The binder covers one face of a PLAT domain-containing protein from Rhabditida: a stretch of β-sheet bearing aromatic, aliphatic and charged side chains, bordered by loops. The binder is an 85-residue minibinder. All structures and binding effects described here are computed, and none has been measured.

Target sequence: MVGSPSTWDVIIKTCDVPGAGTDASVYLKIYYSYANSDEVFLLDHPARNDFERDSRDHFKIVVNSSDIISLGLFWWPSLSLNQNWCVDWLTLMNSSEESCIIGRFNKWILHYRDPPTYPRNFTKTRYAQCVQP

Starting binder: ELNLENMSLEEFLSKVNFSEEQKEKIRKAVEEAKEVLKKEKSPEPVTLPLPPVMIGGKLMLIEVIRKIEKGEITFSLKVLPVIKR

Computed backbone of the complex, before any changes:
């Protein structure tokens, strides 16, 4: 079953610890059940300082399919700076499809030359039962 | 199965309008990524993204993919658009 594109709300929580925020370019990679359908999104609000310590940052993305089986985060520095980031959790929500995905990270992303960082816990639930951690 | 290593990278580079300086940066990044991926211990395919580049006004991500099949390491490239949000 190949799904139609749909709009999802992404909320990402940066950890509440010193130095947790990042000024690096943050990327979200979405993996689908169908081969060769994964997508990558640059998450950026041009006029805002995203991903500060303890912040919740909200983005809307249009994903290729609702059959999301995994997700990962990575960052890329500008001008060769290393920009460590502690990510607490991520939620993806789609009210029209009554879907919610919760990724619990509680992880530092320390190296941009590593594969994407995956959540410790990946949970699918109904939109009405979506409780942000 | 085609080995996309240097031949595929050079074909890709011949089709893009990059300066020679930018092409060399990409060649170096691919070689560095291969070295990192050779050290990865997982037997599963592993992907390492390179710095995103502009191609024809679109931001693109080049990924180097390491696969291990019957004990042999092979590399391939994947190019996908970066969707800005």
């Amino acid at each position: 079953m190949v799904g139609s594109p749909s709009t999802w709300d992404v909320i990402i929580k940066t950890c509440d610890v010193p130095g947790a925020g990042t000024d690096a370019s943050v990327y979200l990679k979405i993996y689908y059940s169908y081969a060769n359908s994964d997508e990558v999104f640059l998450l950026d609000h041009p006029a805002r300082n995203d991903f500060e310590r303890d912040s919740r940052d909200h983005f809307k993305i249009v994903v290729n399919s609702s059959d999301i089986i995994s997700l990962g985060l990575f960052w890329w520095p500008s001008l060769s700076l290393n920009q460590n980031w502690c990510v607490d959790w991520l939620t993806l929500m789609n009210s029209s499809e009554e879907s919610c995905i919760i990724g619990r990270f509680n992880k530092w992303i320390l190296h941009y030359r590593d594969p994407p960082t995956y959540p410790r816990n990946f949970t699918k639930t109904r939109y009405a039962q979506c409780v942000q951690p | 199965e085609l080995n996309l290593e240097n031949m595929s990278l050079e074909e890709f580079l011949s089709k893009v309008n990059f300066s020679e300086e930018q092409k060399e940066k990409i060649r170096k990044a691919v070689e560095e990524a291969k070295e990192v991926l050779k050290k990865e211990k997982s037997p599963e395919p592993v992907t390492l993204p390179l710095p995103p580049v502009m191609i024809g006004g679109k931001l693109m991500l080049i990924e180097v993919i390491r696969k291990i099949e019957k004990g042999e390491i092979t590399f391939s490239l994947k190019v996908l658009p970066v969707i800005k949000r």

At the start, the binder's Ile83 and Arg85 form backbone hydrogen bonds along target residues 40 to 44. Its Pro49, Pro51 and Pro52 lie against the target's Phe74, Trp76 and Tyr27. Binder Glu32, Glu63 and Lys78 form salt bridges with target Arg113, Lys29 and Asp38, respectively. Each trial mutates the working design, meaning the best binder so far, and is judged against it.

## Trial 1: position 85

With Arg85 to Met in place, the target is predicted to be engaged better than by the starting design. This C-terminal residue gives up hydrogen bonds to the backbone of target Asp44 and Lys60, but keeps the one to Leu42. It now rests on target Phe41 as well as Ile61, suggesting that a flexible nonpolar side chain suits this hydrophobic spot. Met85 is carried forward.

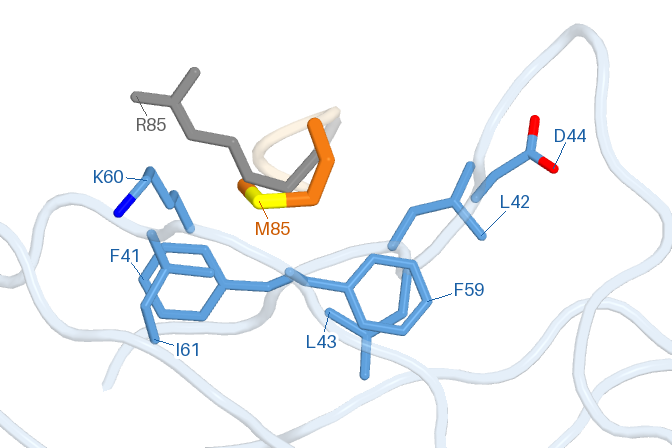
Arg85 to Met, with the old side chain gray, the new one orange, and target residues including Phe41, Leu42 and Ile61 blue. The close-ups each come from a single predicted structure, whose polar contacts are dashed; the description keeps to bonds found in a majority of the models.

## Trial 2: position 4

The binder with Leu4 to His should, by prediction, bind about as avidly as the working design. Leucine in this first strand has no steady target contact. Histidine reaches the target's Asn36 to Asp38 loop and hydrogen bonds to the Asp38 backbone, but binder Val46 loses target Pro115. The new contacts bring no clear net gain, and Leu4 stays.

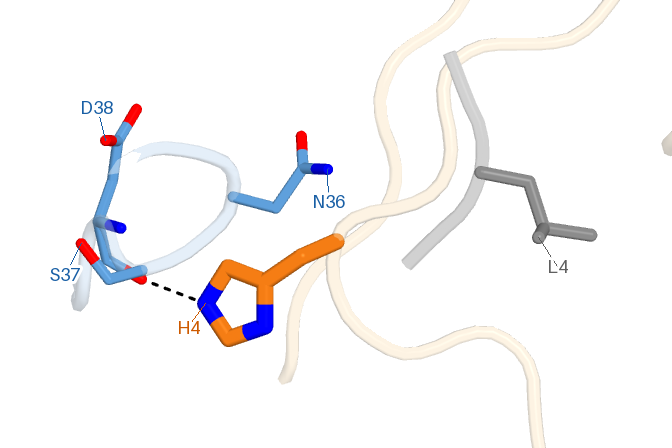
Leu4 to His near target Asn36, Ser37 and Asp38, with the old binder laid onto the new pose.

## Trial 3: position 48

For Leu48 to Ile, the model expects binding to rise. This second-strand residue already contacts target Arg113 and Asp114, and isoleucine adds Pro115. Its β-branched shape favors strands and may fit this loop more closely. Ile48 joins the working design.

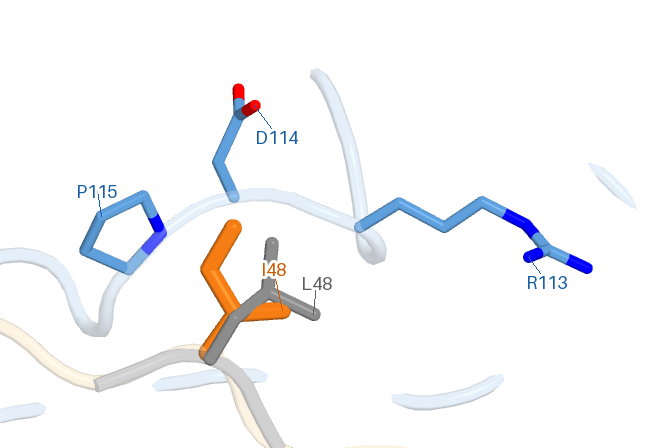
Leu48 to Ile beside target Arg113, Asp114 and Pro115.

## Trial 4: position 63

With Glu63 to Lys, the predicted verdict on binding is much worse. Glutamate, in the fourth strand, pairs with target Lys29 while also lying near the like-charged Asp38. The variant cannot be placed reliably on the target, so its contacts are unknown. Turning the Lys29 attraction into repulsion is a plausible cause. Glu63 is retained.

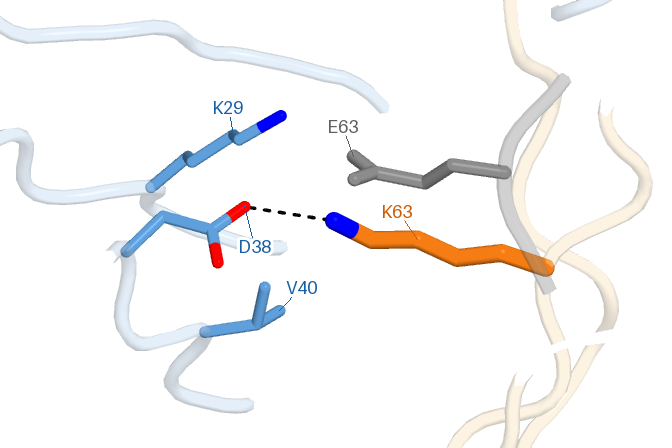
Glu63 to Lys with target Lys29, Asp38 and Val40.

## Trial 5: position 50

Leu50 to Tyr takes predicted binding down relative to the working design. Both side chains only graze target Trp76 from this loop, so the ring adds no packing. Meanwhile, binder Pro49 loses target Pro116 and binder Leu80 loses target Glu39, hinting that the extra bulk shifts the fit. Leu50 stays.

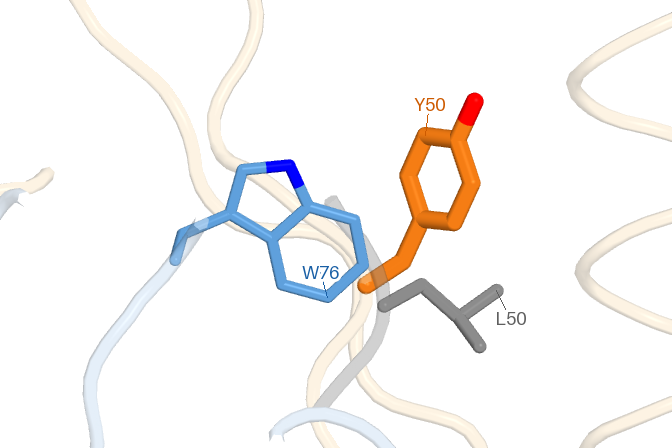
Leu50 to Tyr near target Trp76.

## Trial 6: position 49

Pro49 to Ala renders the modelled binder less sticky toward the target. Proline, in the second strand, touches both target Phe74 and Pro116, whereas alanine reaches only Phe74. Binder Leu80 also loses target Glu39. The proline ring probably supplies both nonpolar surface and a restrained backbone, and it is kept.

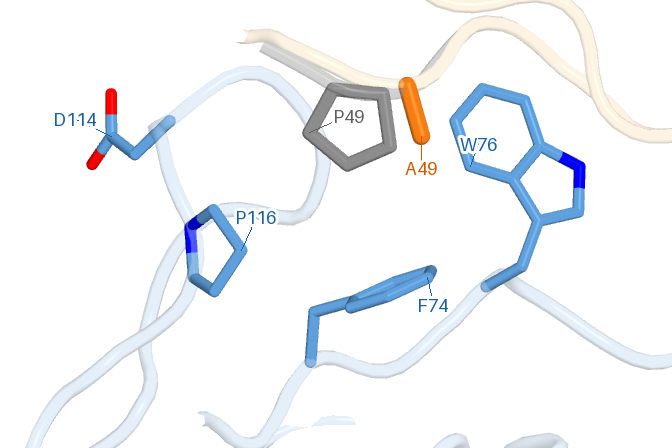
Pro49 to Ala with target Phe74, Trp76, Asp114 and Pro116.

## Trial 7: position 78

With Lys78 to Pro, predicted engagement is far poorer than for the working design, and no dependable pose emerges. The mutation removes the side chain that pairs with target Asp38. It also puts a residue with no backbone NH into the binder's fifth strand. Either could explain the drop, so the charge cannot be blamed alone. Lys78 remains.

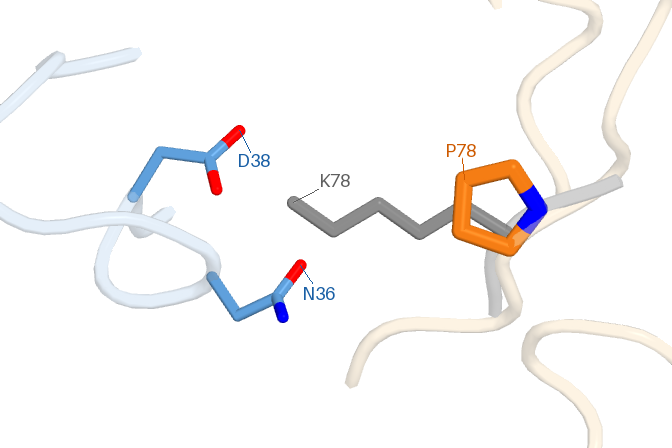
Lys78 to Pro near target Asn36 and Asp38, with the variant laid onto the earlier design's pose.

## Trial 8: position 63

The binder with Glu63 to Tyr is expected to bind far less avidly than the working design. Its placement on the target is uncertain. Tyrosine is neutral, so charge reversal is not needed for a large drop here. The lost salt bridge to target Lys29 is a likely cause, though bulk may contribute. Glu63 stays.

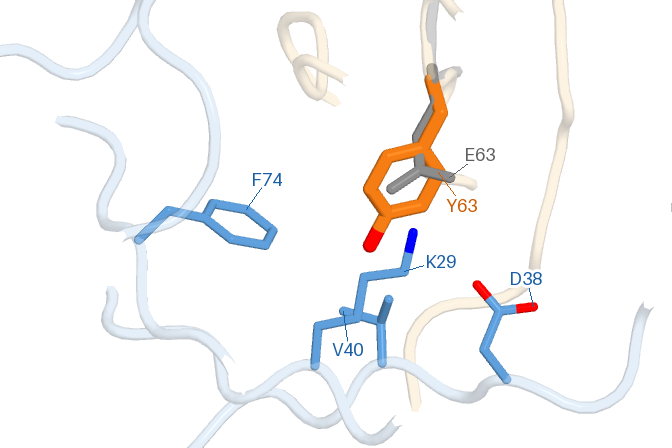
Glu63 to Tyr near target Lys29, Asp38, Val40 and Phe74, with the variant laid onto the earlier design's pose.

## Trial 9: position 50

For Leu50 to Phe, the model expects binding to fall. Like leucine, the ring merely brushes target Trp76, and the contacts do not explain the loss. With both aromatics faring worse, the tyrosine hydroxyl is unlikely to be the sole problem. Leu50 is kept.

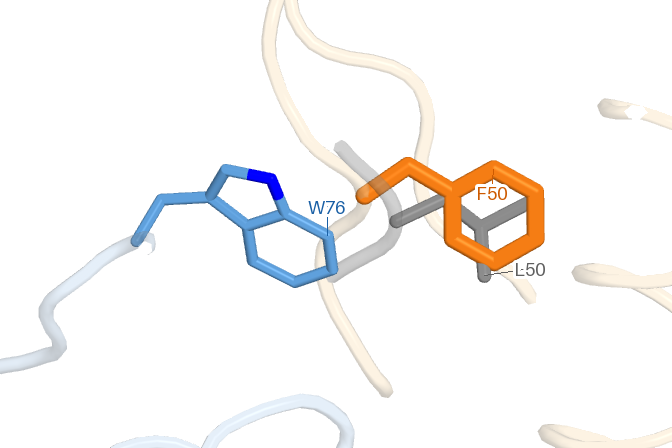
Leu50 to Phe near target Trp76.

## Trial 10: position 29

With the binder's Ala29 to Gly, the computed verdict on binding is about steady. Neither residue makes a lasting target contact from the second helix. Glycine tends to weaken helices, but no clear cost appears here. Ala29 stays.

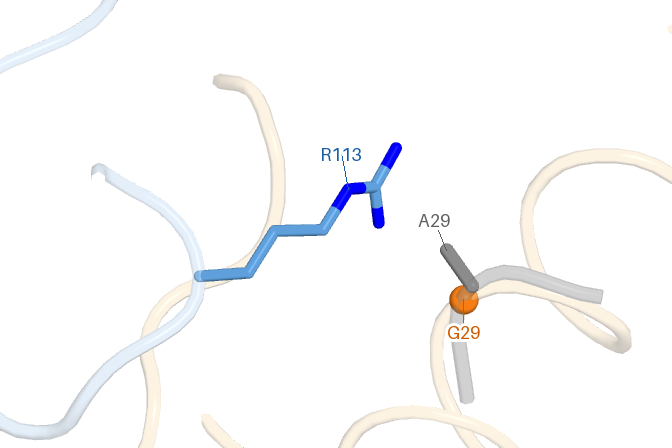
Binder Ala29 to Gly, shown with target Arg113.

## Trial 11: position 1

Glu1 to His leaves predicted binding roughly flat against the working design. The N-terminal residue has no steady contact with the target in either form, which probably explains why its charge matters little. The mutation is not adopted.

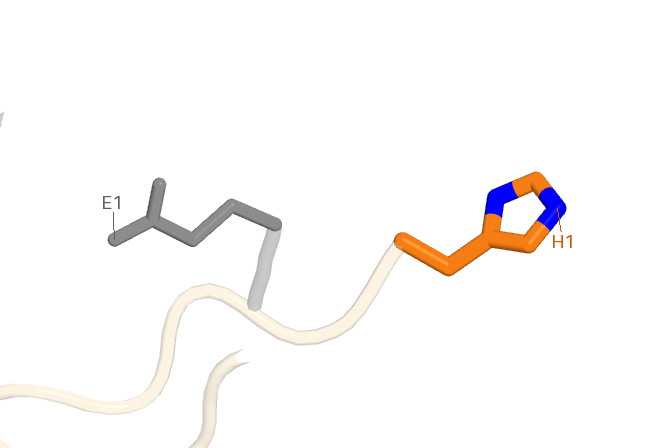
Glu1 to His, with the old binder laid onto the new pose and no target residue close enough to draw.

## Trial 12: position 81

Pro81 to Ile makes the binder less sticky toward the target in the model. Either residue only skims target Val40 from the fifth strand, but the neighboring Leu80 now loses target Glu39 and Val40. Proline may therefore help indirectly, by shaping the backbone that presents Leu80. It is retained.

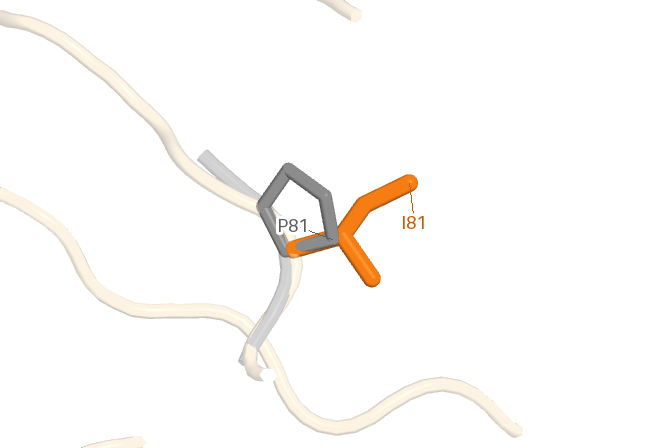
Pro81 to Ile, with no target residue close enough to draw.

## Trial 13: position 47

With Thr47 to Leu in place, the model engages the target better than with the working design. Threonine, in the second strand, makes only glancing contact with target Lys29, Pro115 and Pro116. Leucine settles against Pro116, and this nonpolar contact appears to outweigh binder Val46 losing target Pro115. Leu47 is carried forward.

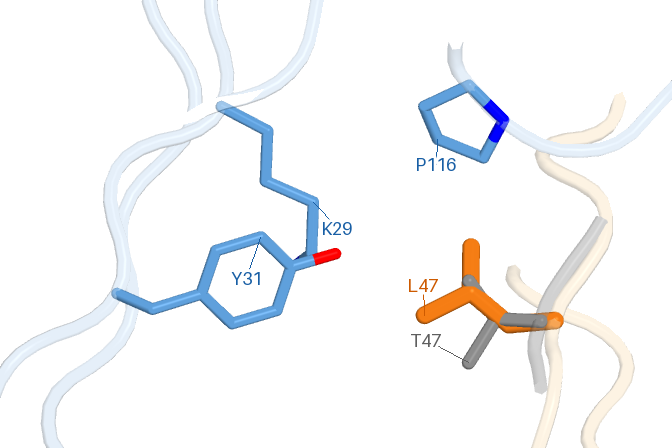
Thr47 to Leu with target Lys29, Tyr31 and Pro116.

## Trial 14: position 47

The binder with Leu47 to Phe is predicted to bind less avidly than the working design. Phenylalanine keeps target Pro116 and adds Lys29, but binder Pro49 loses its own contact with Pro116. The site seems to want more nonpolar reach than threonine offers, with less bulk than an aromatic ring. Leu47 stays.

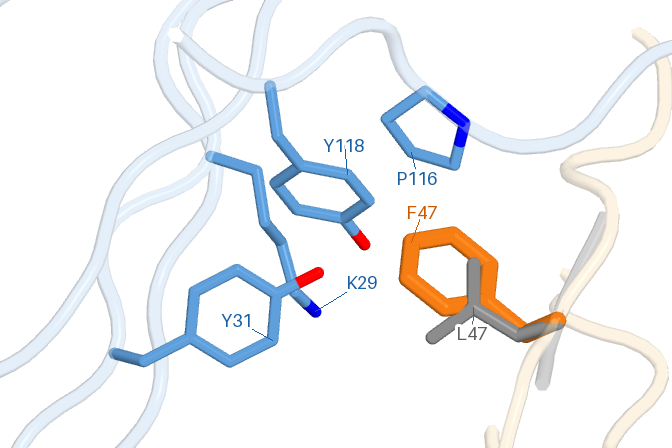
Leu47 to Phe with target Lys29, Tyr31, Pro116 and Tyr118.

## Trial 15: positions 49 and 63

For Pro49 to Ile together with Glu63 to Met, the model expects binding to fall steeply, and it finds no trustworthy pose. The pair replaces both the ring lying on target Phe74 and Pro116 and the charge paired with target Lys29. This trial cannot separate their effects, and neither is kept.

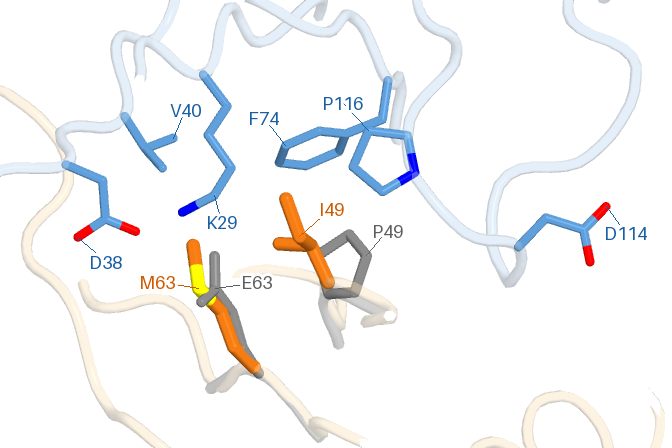
Pro49 to Ile and Glu63 to Met near target Lys29, Phe74 and Pro116, with the variant laid onto the earlier design's pose.

## Trial 16: positions 4 and 40

With Leu4 to His and Glu40 to Tyr, the predicted verdict on binding is improved. His4 touches target Asn36 and hydrogen bonds to the Asp38 backbone. In a binder loop, Tyr40 lies against target Pro115, which glutamate scarcely reached. Binder Val46 regains that proline and Leu80 gains target Asp38, while Val82 loses target Leu42.

Aromatic rings pack well on proline, and His4 alone made little difference earlier, so Tyr40 is a tempting explanation. However, it is never tested alone, and the working design has changed since trial 2. The credit belongs to the pair, and both are carried forward.

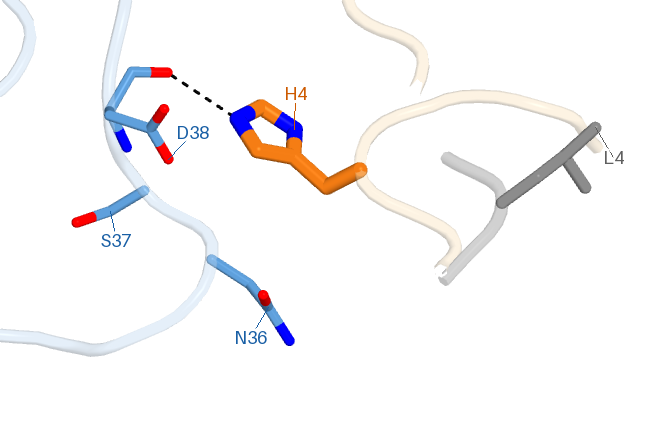
Leu4 to His near target Asn36, Ser37 and Asp38, with the old binder laid onto the new pose.

## Trial 17: position 63

Glu63 to Met sends predicted binding far below that of the working design, again without a reliable pose. Methionine is close to glutamate in size but cannot form a salt bridge with target Lys29, which points to the charge as the key feature. This mutation could also account for trial 15, leaving the effect of Ile49 unknown. Glu63 remains.

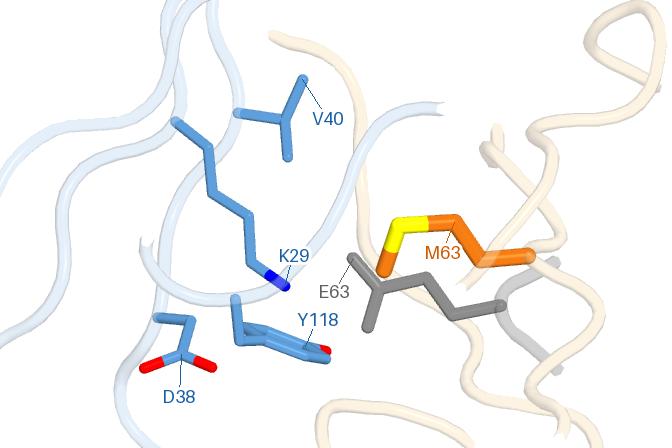
Glu63 to Met with target Lys29, Asp38, Val40 and Tyr118.

## Trial 18: positions 50 and 63

Leu50 to Arg combined with Glu63 to Val renders the modelled binder far less sticky toward the target. Arg50 contacts target Arg113 and hydrogen bonds to its backbone, but brings two positive charges together. Val63 hardly reaches target Lys29. Binder Leu47 gains target Tyr31, while Leu80 and Ile83 lose target Asp38 and Glu39, respectively. The missing salt bridge fits the other results at position 63, but Arg50's share is unresolved. Neither mutation is kept.

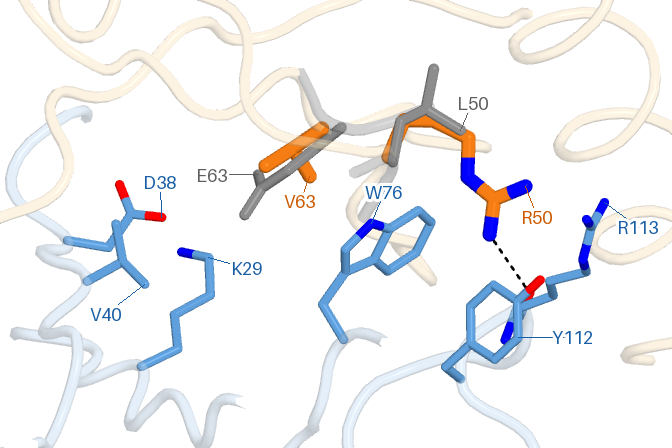
Leu50 to Arg and Glu63 to Val with target residues including Lys29, Trp76 and Arg113.

## What the target wants

The best design comes from trial 16 and carries His4, Tyr40, Leu47, Ile48 and Met85. It is predicted to bind far better than the starting binder, with a confidently modelled interface.

Final binder: ELNHENMSLEEFLSKVNFSEEQKEKIRKAVEEAKEVLKKYKSPEPVLIPLPPVMIGGKLMLIEVIRKIEKGEITFSLKVLPVIKM

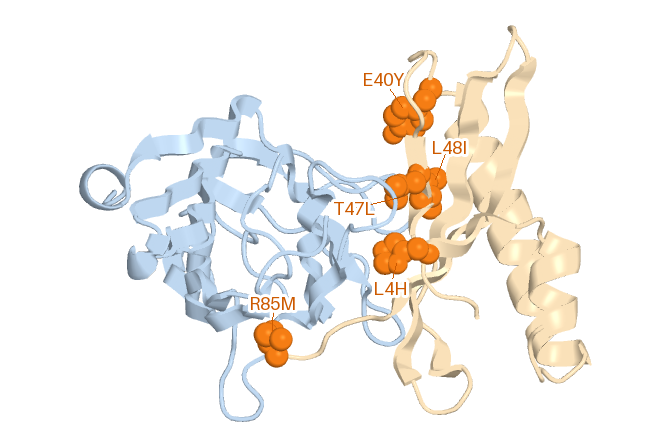
The whole final complex, with the target pale blue, the binder pale orange, and side chains that differ from the start as orange spheres.

The predictions favor glutamate at binder position 63, facing target Lys29, since every variant lacking it fares far worse. They also support keeping Lys78 opposite target Asp38, though only proline is tried there.

Along the target's Arg113 to Pro116 loop, they favor compact nonpolar packing from binder Leu47, Ile48 and Pro49. Tyr40 on target Pro115 and His4 at the target's Asn36 loop are supported as a pair. At the C-terminus, Met85 suits target Phe41 and Ile61 better than arginine does. Binder Ile83 pairs with the target backbone, while Pro51, Pro52 and Leu61 cover target Trp76, Tyr27, Val40 and Phe74, but these four binder positions are untested.

The predictions argue against aromatic rings at binder positions 47 and 50, alanine in place of Pro49, isoleucine in place of Pro81, proline at 78 and, above all, removing the negative charge at 63.